Q: What is the target?

A: A PTS EIIA type-4 domain-containing protein from Erysipelotrichaceae, possibly just one domain of it. The binder is a 63-residue minibinder with three helices. All structures and effects on binding here are computed predictions, not measurements.

Q: Here is the target: MIGILIIGHGHLPSGFKSALEVIMGNQPHVYTVDFPSTDTATELQKNLDEAYVCMKDYEHVIVFADLLSGSPFNAAIMKAMQEEKYHVFYGCNLGMLLDTAVKVSMEEDIDTILAQVSTIGKEQVGMFTASASEDDPFDD

And the starting binder: MDEFIAEVQEVFRKLNSRARRAFLRRLKRFVDTLESPDDKRYYRTLYERLVKIAAADSGDDSN

Predicted complex (target, then binder):
């Protein structure tokens, strides 16, 4: 069983879960830890520890942190050091979360999922422009 | 001292040798992928401190 944990500043994680649920329906294996301005680093760690307890029986947990170097990301790195079942990514977007949630629901192999997360995330970021098609110099 | 780095060092000291090596490999790869000089320096500093802890615990080279 693979779980998904979304962590980040403000209410971004619960917002991501809300969006996933609009698109896919109920997501019982997606957990979130928000970090609003009213919380300290100590409260963040407490909320993370509670999520880890809820996720103790998952064979793998894919962690999506909002930003590199932020407190949520760094706290997740510390947990991943203690338990290798926690796999931490940063710079999440809805596209990579949706793709991962679909693959988890299809019971895809964890190593296959992990190998694709960053590539999918990068593919879901772009700008509407003709220069994005660098190998399309003509109309066929 | 950065509070995060200090906390990681304390937790790292409690890990067995296998867990230490596994994390050091993951951290080194992560540092190698970073493009921002500031981010790279921050996590490289963490890596180097953990390597020193592992080296100190594996033996007393002065004896």
């Amino acid at each position: 069983m693979i779980g998904i944990l979304i962590i980040g500043h403000g209410h971004l994680p619960s917002g991501f879960k809300s969006a996933l649920e609009v698109i896919m329906g109920n997501q019982p294996h997606v957990y979130t830890v928000d970090f609003p301005s009213t919380d300290t680093a100590t409260e963040l760690q407490k909320n993370l520890d509670e999520a880890y307890v809820c996720m103790k029986d998952y064979e793998h947990v894919i962690v999506f942190a909002d930003l590199l170097s932020g407190s949520p990301f760094n706290a997740a790195i510390m947990k991943a050091m203690q338990e290798e079942k926690y796999h931490v990514f940063y710079g999440c977007n809805l596209g990579m979360l949706l793709d991962t949630a679909v693959k988890v629901s299809m019971e895809e192999d964890i190593d296959t999922i992990l190998a694709q997360v960053s590539t999918i995330g990068k593919e879901q970021v772009g700008m509407f422009t003709a220069s994005a098609s660098e190998d399309d110099p003509f109309d066929d | 001292m950065d509070e995060f780095i200090a906390e990681v060092q304390e937790v790292f000291r409690k890990l067995n040798s296998r867990a230490r090596r596994a994390f050091l490999r993951r951290l080194k790869r992560f540092v190698d992928t970073l493009e921002s000089p500031d981010d790279k320096r921050y996590y490289r500093t963490l890596y180097e401190r953990l390597v020193k802890i592992a080296a100190a615990d594996s033996g007393d080279d002065s004896n």

Where do they meet?

A: At a largely hydrophobic site, including the target's helical Phe73, Asn74, Ile77, Met78, Met81 and Gln82, its loop residues Leu68 and Ser69, and its strand residue Tyr90.

Q: In the binder's first helix, Ile5 has no steady target contact. What's the predicted binding outcome of I5H?

A: An improvement, so this mutant becomes the running best. His5 makes no steady contact either, suggesting an indirect effect. Binder Arg26 gains packing on target Met81 and Glu84 and a hydrogen bond to the Met81 backbone, while binder Val8, Val11 and Leu15 leave Met81.

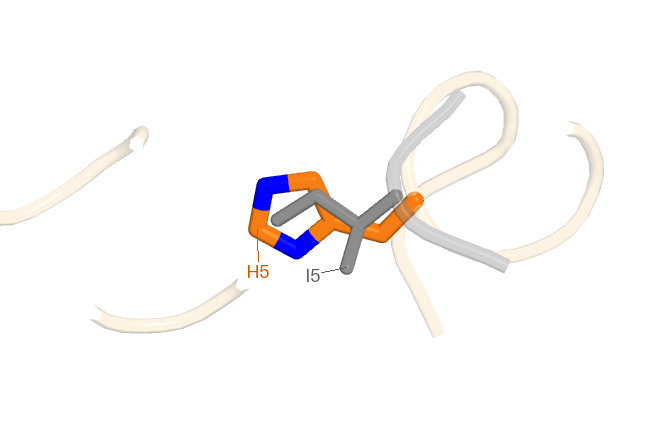
I5H, with no target residue near enough to draw; close-ups show old side chains in gray, new ones in orange and target residues in blue. These views use one predicted model apiece and draw its polar contacts as dashes; the description keeps to bonds found in a majority of the models.

Q: In the second helix, Phe23 rests on target Met81 and Gln82, and Leu27 on Met81. In the third, Asp39 touches target Leu68. What's the computed verdict on F23L, L27F and D39A?

A: Unfavorable: weaker predicted binding. Leu23 keeps Met81 but loses Gln82, and the other two keep their partners. The smaller side chain at 23 may cover the site less well, though no replacement is isolated.

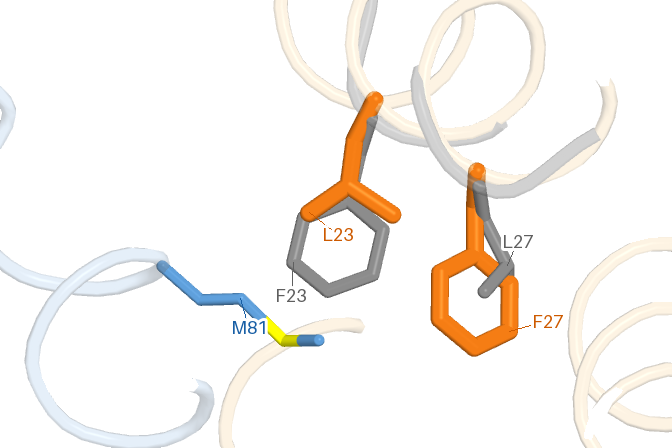
F23L and L27F beside target Met81, with the old binder laid onto the new pose.

Q: In the first helix, Phe4 lies against target Asn74, Ile77 and Met78, and Val11 grazes Met78 and Gln82. Asp39 touches Leu68. Briefly: F4T, V11D, D39M and binding?

A: They greatly impair it in the prediction, leaving no reliable pose. Removing an aromatic ring and putting a charge near a methionine could both spoil hydrophobic packing.

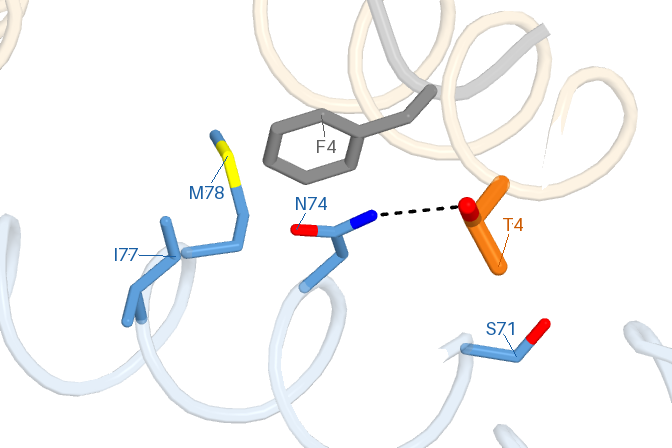
F4T with target Ser71, Asn74, Ile77 and Met78.

Q: Leu27 sits against target Met81. Is L27S expected to make a weaker binder?

A: Yes, a weaker one is predicted. Ser27 still reaches Met81, but a small polar side chain probably shields it less well than leucine does.

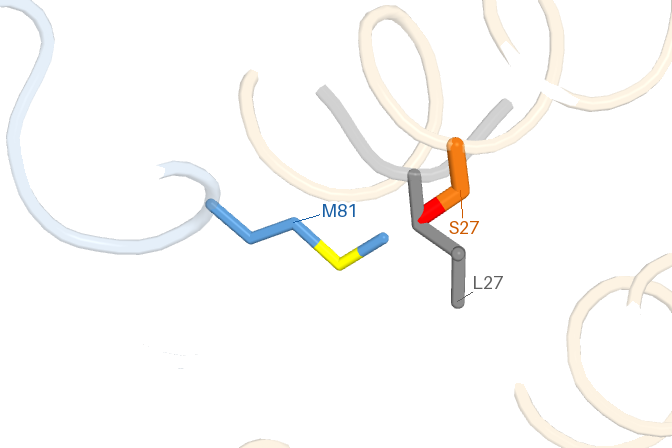
L27S beside target Met81.

Q: Phe23 contacts target Met81 and Gln82. Arg26 packs against Met81 and Glu84, bonding to the former's backbone and forming a salt bridge with the latter. Tyr43, in the third helix, touches target Ser69, Asn74 and Ile77 and hydrogen-bonds to Asn74. How do F23V, R26Y and Y43I look?

A: Very poor; predicted binding deteriorates sharply, and the binder cannot be placed with confidence. Tyrosine cannot form the salt bridge, isoleucine has no hydroxyl, and valine offers less surface. Any of these could contribute.

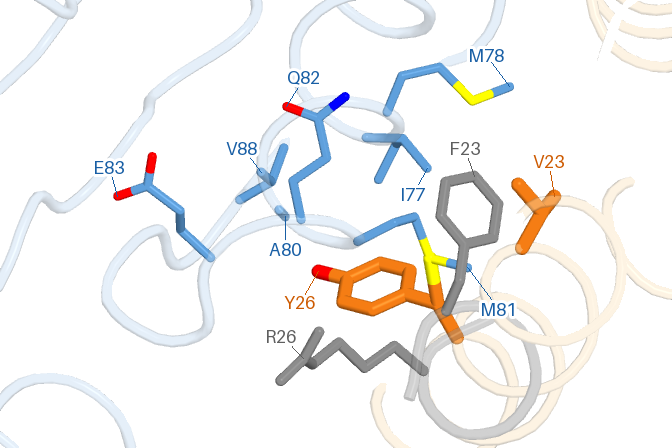
R26Y and F23V with nearby target residues, including Ile77, Met78, Ala80, Met81 and Gln82.

Q: Phe4 covers target Asn74, Ile77 and Met78, Phe23 covers Met81 and Gln82, and Tyr43 meets Ser69, Asn74 and Ile77. State how F4Q, F23I and Y43E alter the modelled interaction.

A: It is greatly diminished, with no dependable pose. Three aromatic rings go at once, two for polar or charged groups, which probably suit this greasy surface badly.

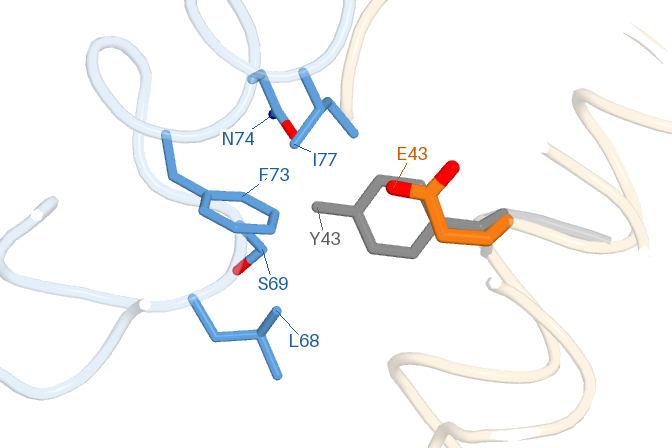
Y43E laid onto the earlier pose, with target Leu68, Ser69, Phe73, Asn74 and Ile77.

Q: Binder Glu3 brushes target Ala41, Leu27 contacts Met81, and binder Tyr42 only grazes Asn74. What's the predicted outcome of E3V, L27I and Y42N?

A: A reduction, and the pose is uncertain. The old contacts explain little. Isoleucine and asparagine might destabilize the binder's helices or core.

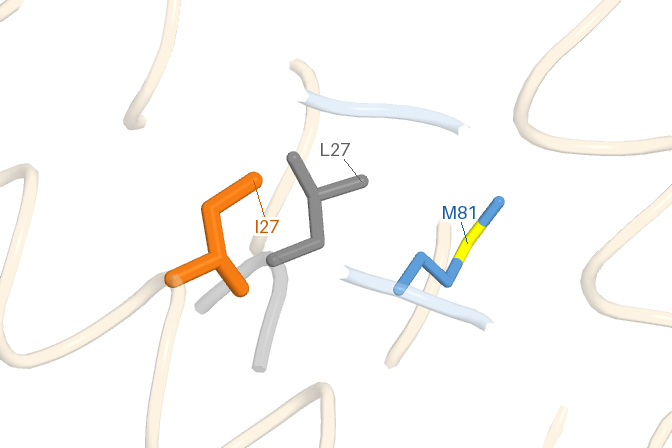
L27I beside target Met81.

Q: Binder Glu10 and Lys52 have no steady target partners, while Leu27 touches Met81. What's the verdict on E10K, L27F and K52A?

A: Indifferent: no real change in predicted binding, so the I5H mutant remains the running best. Phe27 contacts target Ile77 instead. Binder Val8, Val11 and Phe12 gain Met81, while Arg26 loses its Met81 contacts and its packing on Glu84. These shifts may cancel.

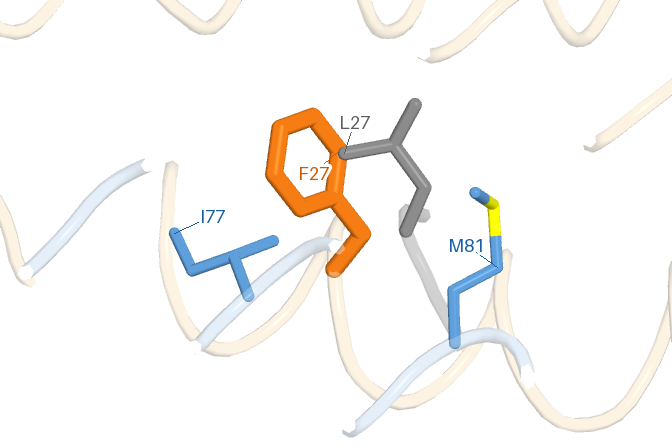
L27F with target Ile77 and Met81.

Q: In the first helix, Val8 barely reaches target Met78 and Phe12 has no steady contact. Asp39 touches Leu68. Briefly: V8A, F12Y, D39Q and binding?

A: They improve it in the prediction, and all three join the running best. Ala8 settles against Met78, as does binder Phe23. Tyr12 has no steady partner, and Gln39 keeps Leu68. Alanine may let the helix sit closer, and neutral glutamine may suit leucine better than a charge does, but the credit cannot be divided.

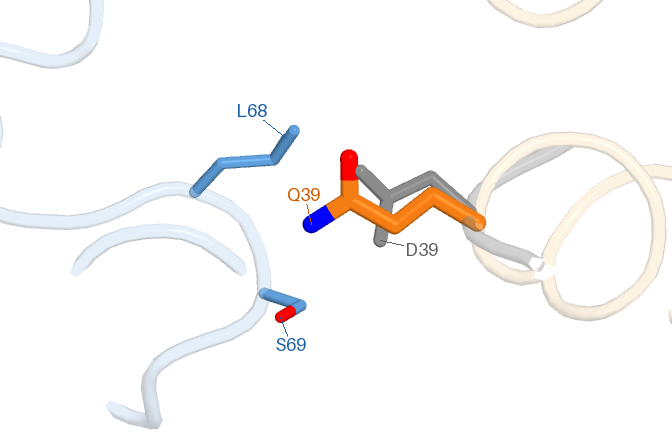
D39Q with target Leu68 and Ser69.

Q: Ser58, late in the third helix, has no steady target contact. Does S58P make a weaker binder in the prediction?

A: Not weaker, just about equivalent, and it is not kept. Pro58 makes no steady contact either. Proline disrupts helices, but this close to the chain's end that probably matters little.

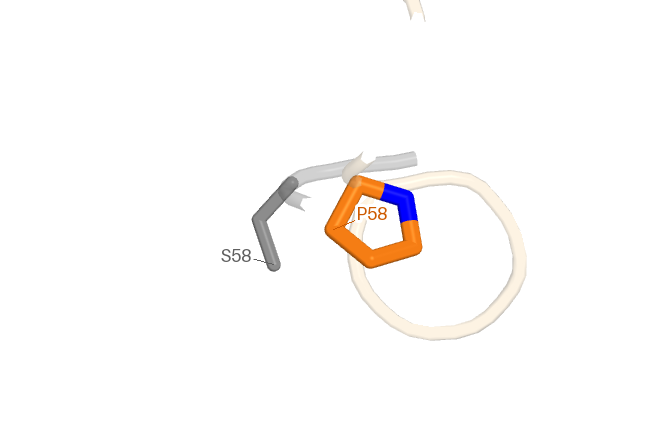
S58P, with no target residue near enough to draw.

Q: Phe4 rests on target Asn74, Ile77 and Met78, and binder Glu7 and Ala8 both touch Met78. How do F4S, E7S and A8R look?

A: Very poor; predicted binding falls steeply, and no trustworthy pose emerges. The serines probably strip cover from Met78, while arginine may crowd it with a large charged group.

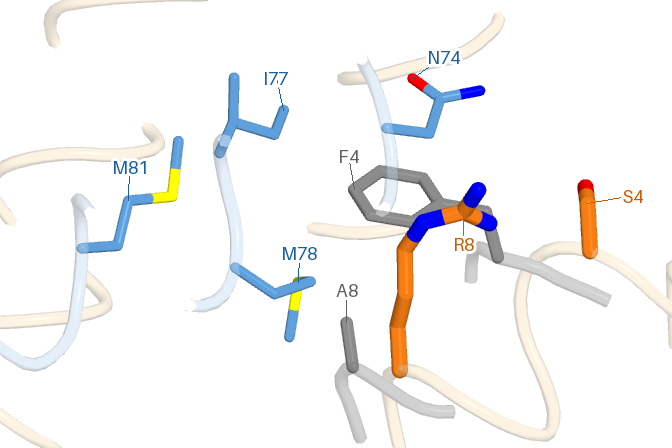
F4S and A8R with target Asn74, Ile77, Met78 and Met81.

Q: Phe30, in the second helix, packs against target Phe73 and Ile77. State how F30I alters the modelled interaction.

A: It is diminished. Ile30 keeps Ile77 but loses Phe73. Binder Leu34 gains target Tyr90, and Tyr43 gains Phe73 and trades packing on Ser69 for a hydrogen bond, apparently without compensating. As a lone replacement, this suggests that the ring's reach to Phe73 matters.

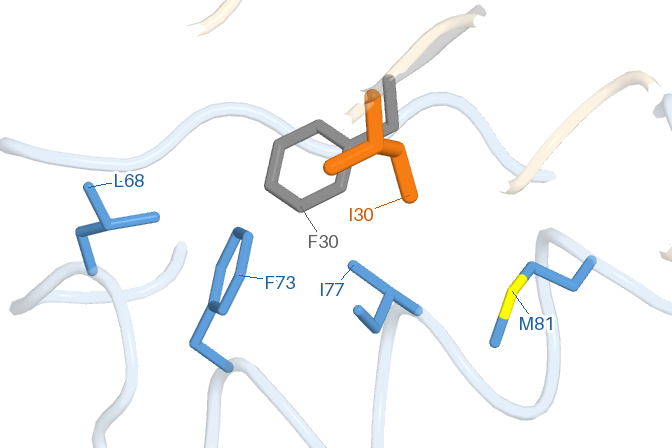
F30I with target Leu68, Phe73, Ile77 and Met81.

Q: Neither Pro37, in a binder loop, nor Lys40, in the third helix, steadily touches the target. What's the predicted outcome of P37G and K40R?

A: An improvement, and both enter the running best. Neither new residue makes steady contact, but Gln39 gains hydrogen bonds to target Ser69 and the Leu68 backbone, and Tyr43 gains one to the Ser69 backbone. Phe30 loses Ile77. A more flexible loop may let the third helix settle against the target's loop.

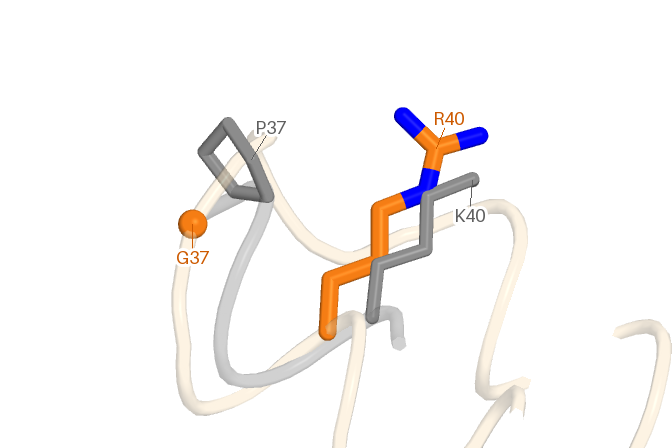
P37G and K40R, with no target residue near enough to draw.

Q: Binder Glu7 and Ala8 both lie against target Met78. What's the verdict on E7Y and A8L?

A: Strongly unfavorable: much weaker predicted binding, with no reliable pose. Both side chains grow, so crowding is plausible. That would fit the mutant carrying Arg8, although neither tests position 8 alone.

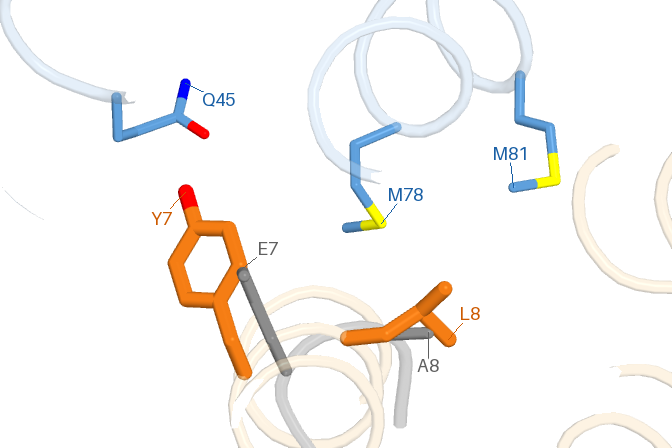
E7Y and A8L with target Gln45, Met78 and Met81.

Q: Leu27 touches target Met81, while binder Val51 and Asp60 have no steady partners. Briefly: L27F, V51A, D60N and binding?

A: They improve it in the prediction, giving a new running best. Phe27 only brushes target Ile77, and Ala51 and Asn60 make no steady contact. Binder Val11, Tyr12 and Leu15 gain Met81, while Ala8, Val11 and Phe23 leave Met78. The binder may be repacking internally. Earlier mutants with L27F fared worse or about the same, so its value may depend on its companions.

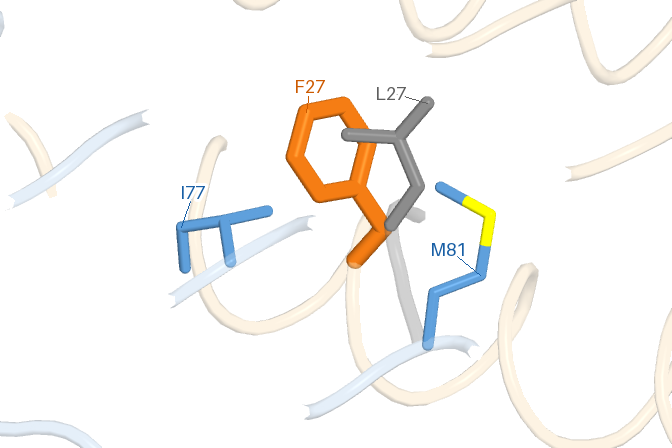
L27F with target Ile77 and Met81.

Q: Arg29 and Thr33 in the second helix, and Lys52 in the third, all lack steady target contacts. Are R29A, T33S and K52E expected to make a weaker binder?

A: Not weaker, just about equivalent in the prediction, so the running best stands. The new residues also stay off the target, which probably explains the tolerance.

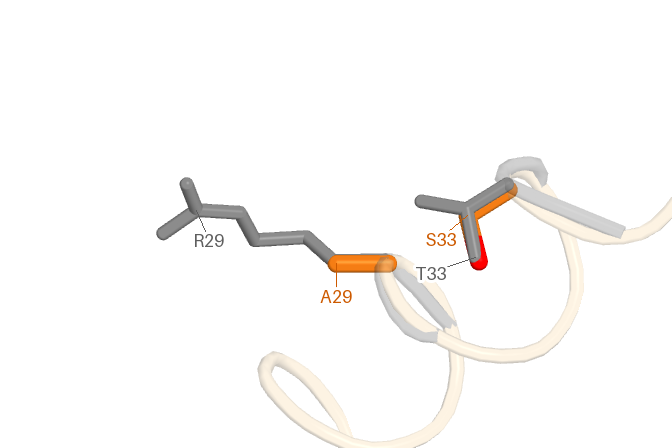
T33S and R29A, with no target residue near enough to draw.

Q: Phe4 contacts target Asn74 and Met78, and loop residue Leu34 contacts target Leu68 and Tyr90. Tyr43 packs against Leu68, Ser69, Phe73 and Asn74, hydrogen-bonding to Asn74 and the Ser69 backbone. How do F4Y, L34D and Y43K look?

A: Very poor; predicted binding deteriorates greatly, and the pose becomes uncertain. Two hydrophobic contacts receive charged side chains, a likelier cause than the added hydroxyl at 4, though they are not separated.

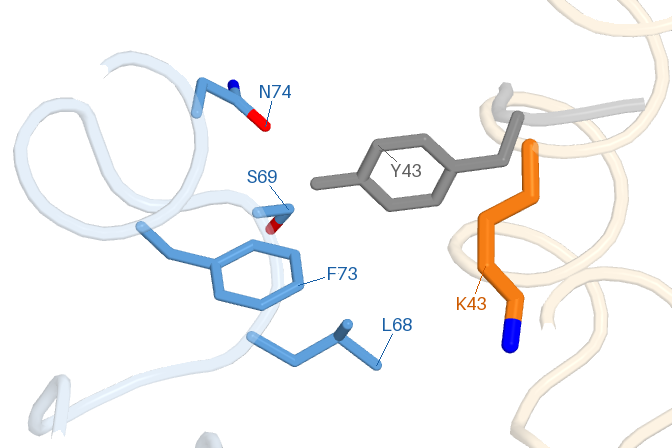
Y43K laid onto the earlier pose, with target Leu68, Ser69, Phe73 and Asn74.

Q: Which design is best overall?

A: The one carrying I5H, V8A, F12Y, L27F, P37G, D39Q, K40R, V51A and D60N. It is predicted to bind far better than the start, with a confidently modelled interface.

Its sequence: MDEFHAEAQEVYRKLNSRARRAFLRRFKRFVDTLESGDQRRYYRTLYERLAKIAAADSGNDSN

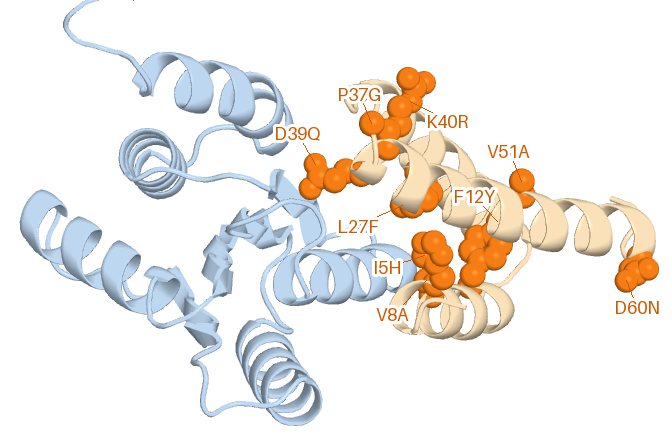
The final complex, with the target pale blue, the binder pale orange and side chains that differ from the start as orange spheres.

Q: What does this target want from a binder?

A: The predictions favor hydrophobic cover with a few hydrogen bonds. Binder Phe4 covers target Asn74 and Met78, with Glu7 also on Met78. Val11, Tyr12, Leu15 and Phe23 surround Met81, and Phe30 and Leu34 cover Leu68 and Tyr90, with Phe30 also reaching Phe73. Tyr43 packs while bonding to Ser69 and Asn74, Gln39 bonds to the Leu68–Ser69 loop, and Arg26 bonds to the target's Ala80 backbone.

They also favor a small residue at binder position 8 and leucine or phenylalanine at 27. They disfavor losing the rings at 4, 23, 30 and 43, adding bulk at 7 and 8, and placing charges at 11, 34 or 43. Only the preference for Phe30 over isoleucine and for Leu27 over serine comes from lone replacements; the rest of these preferences are inferred from combinations.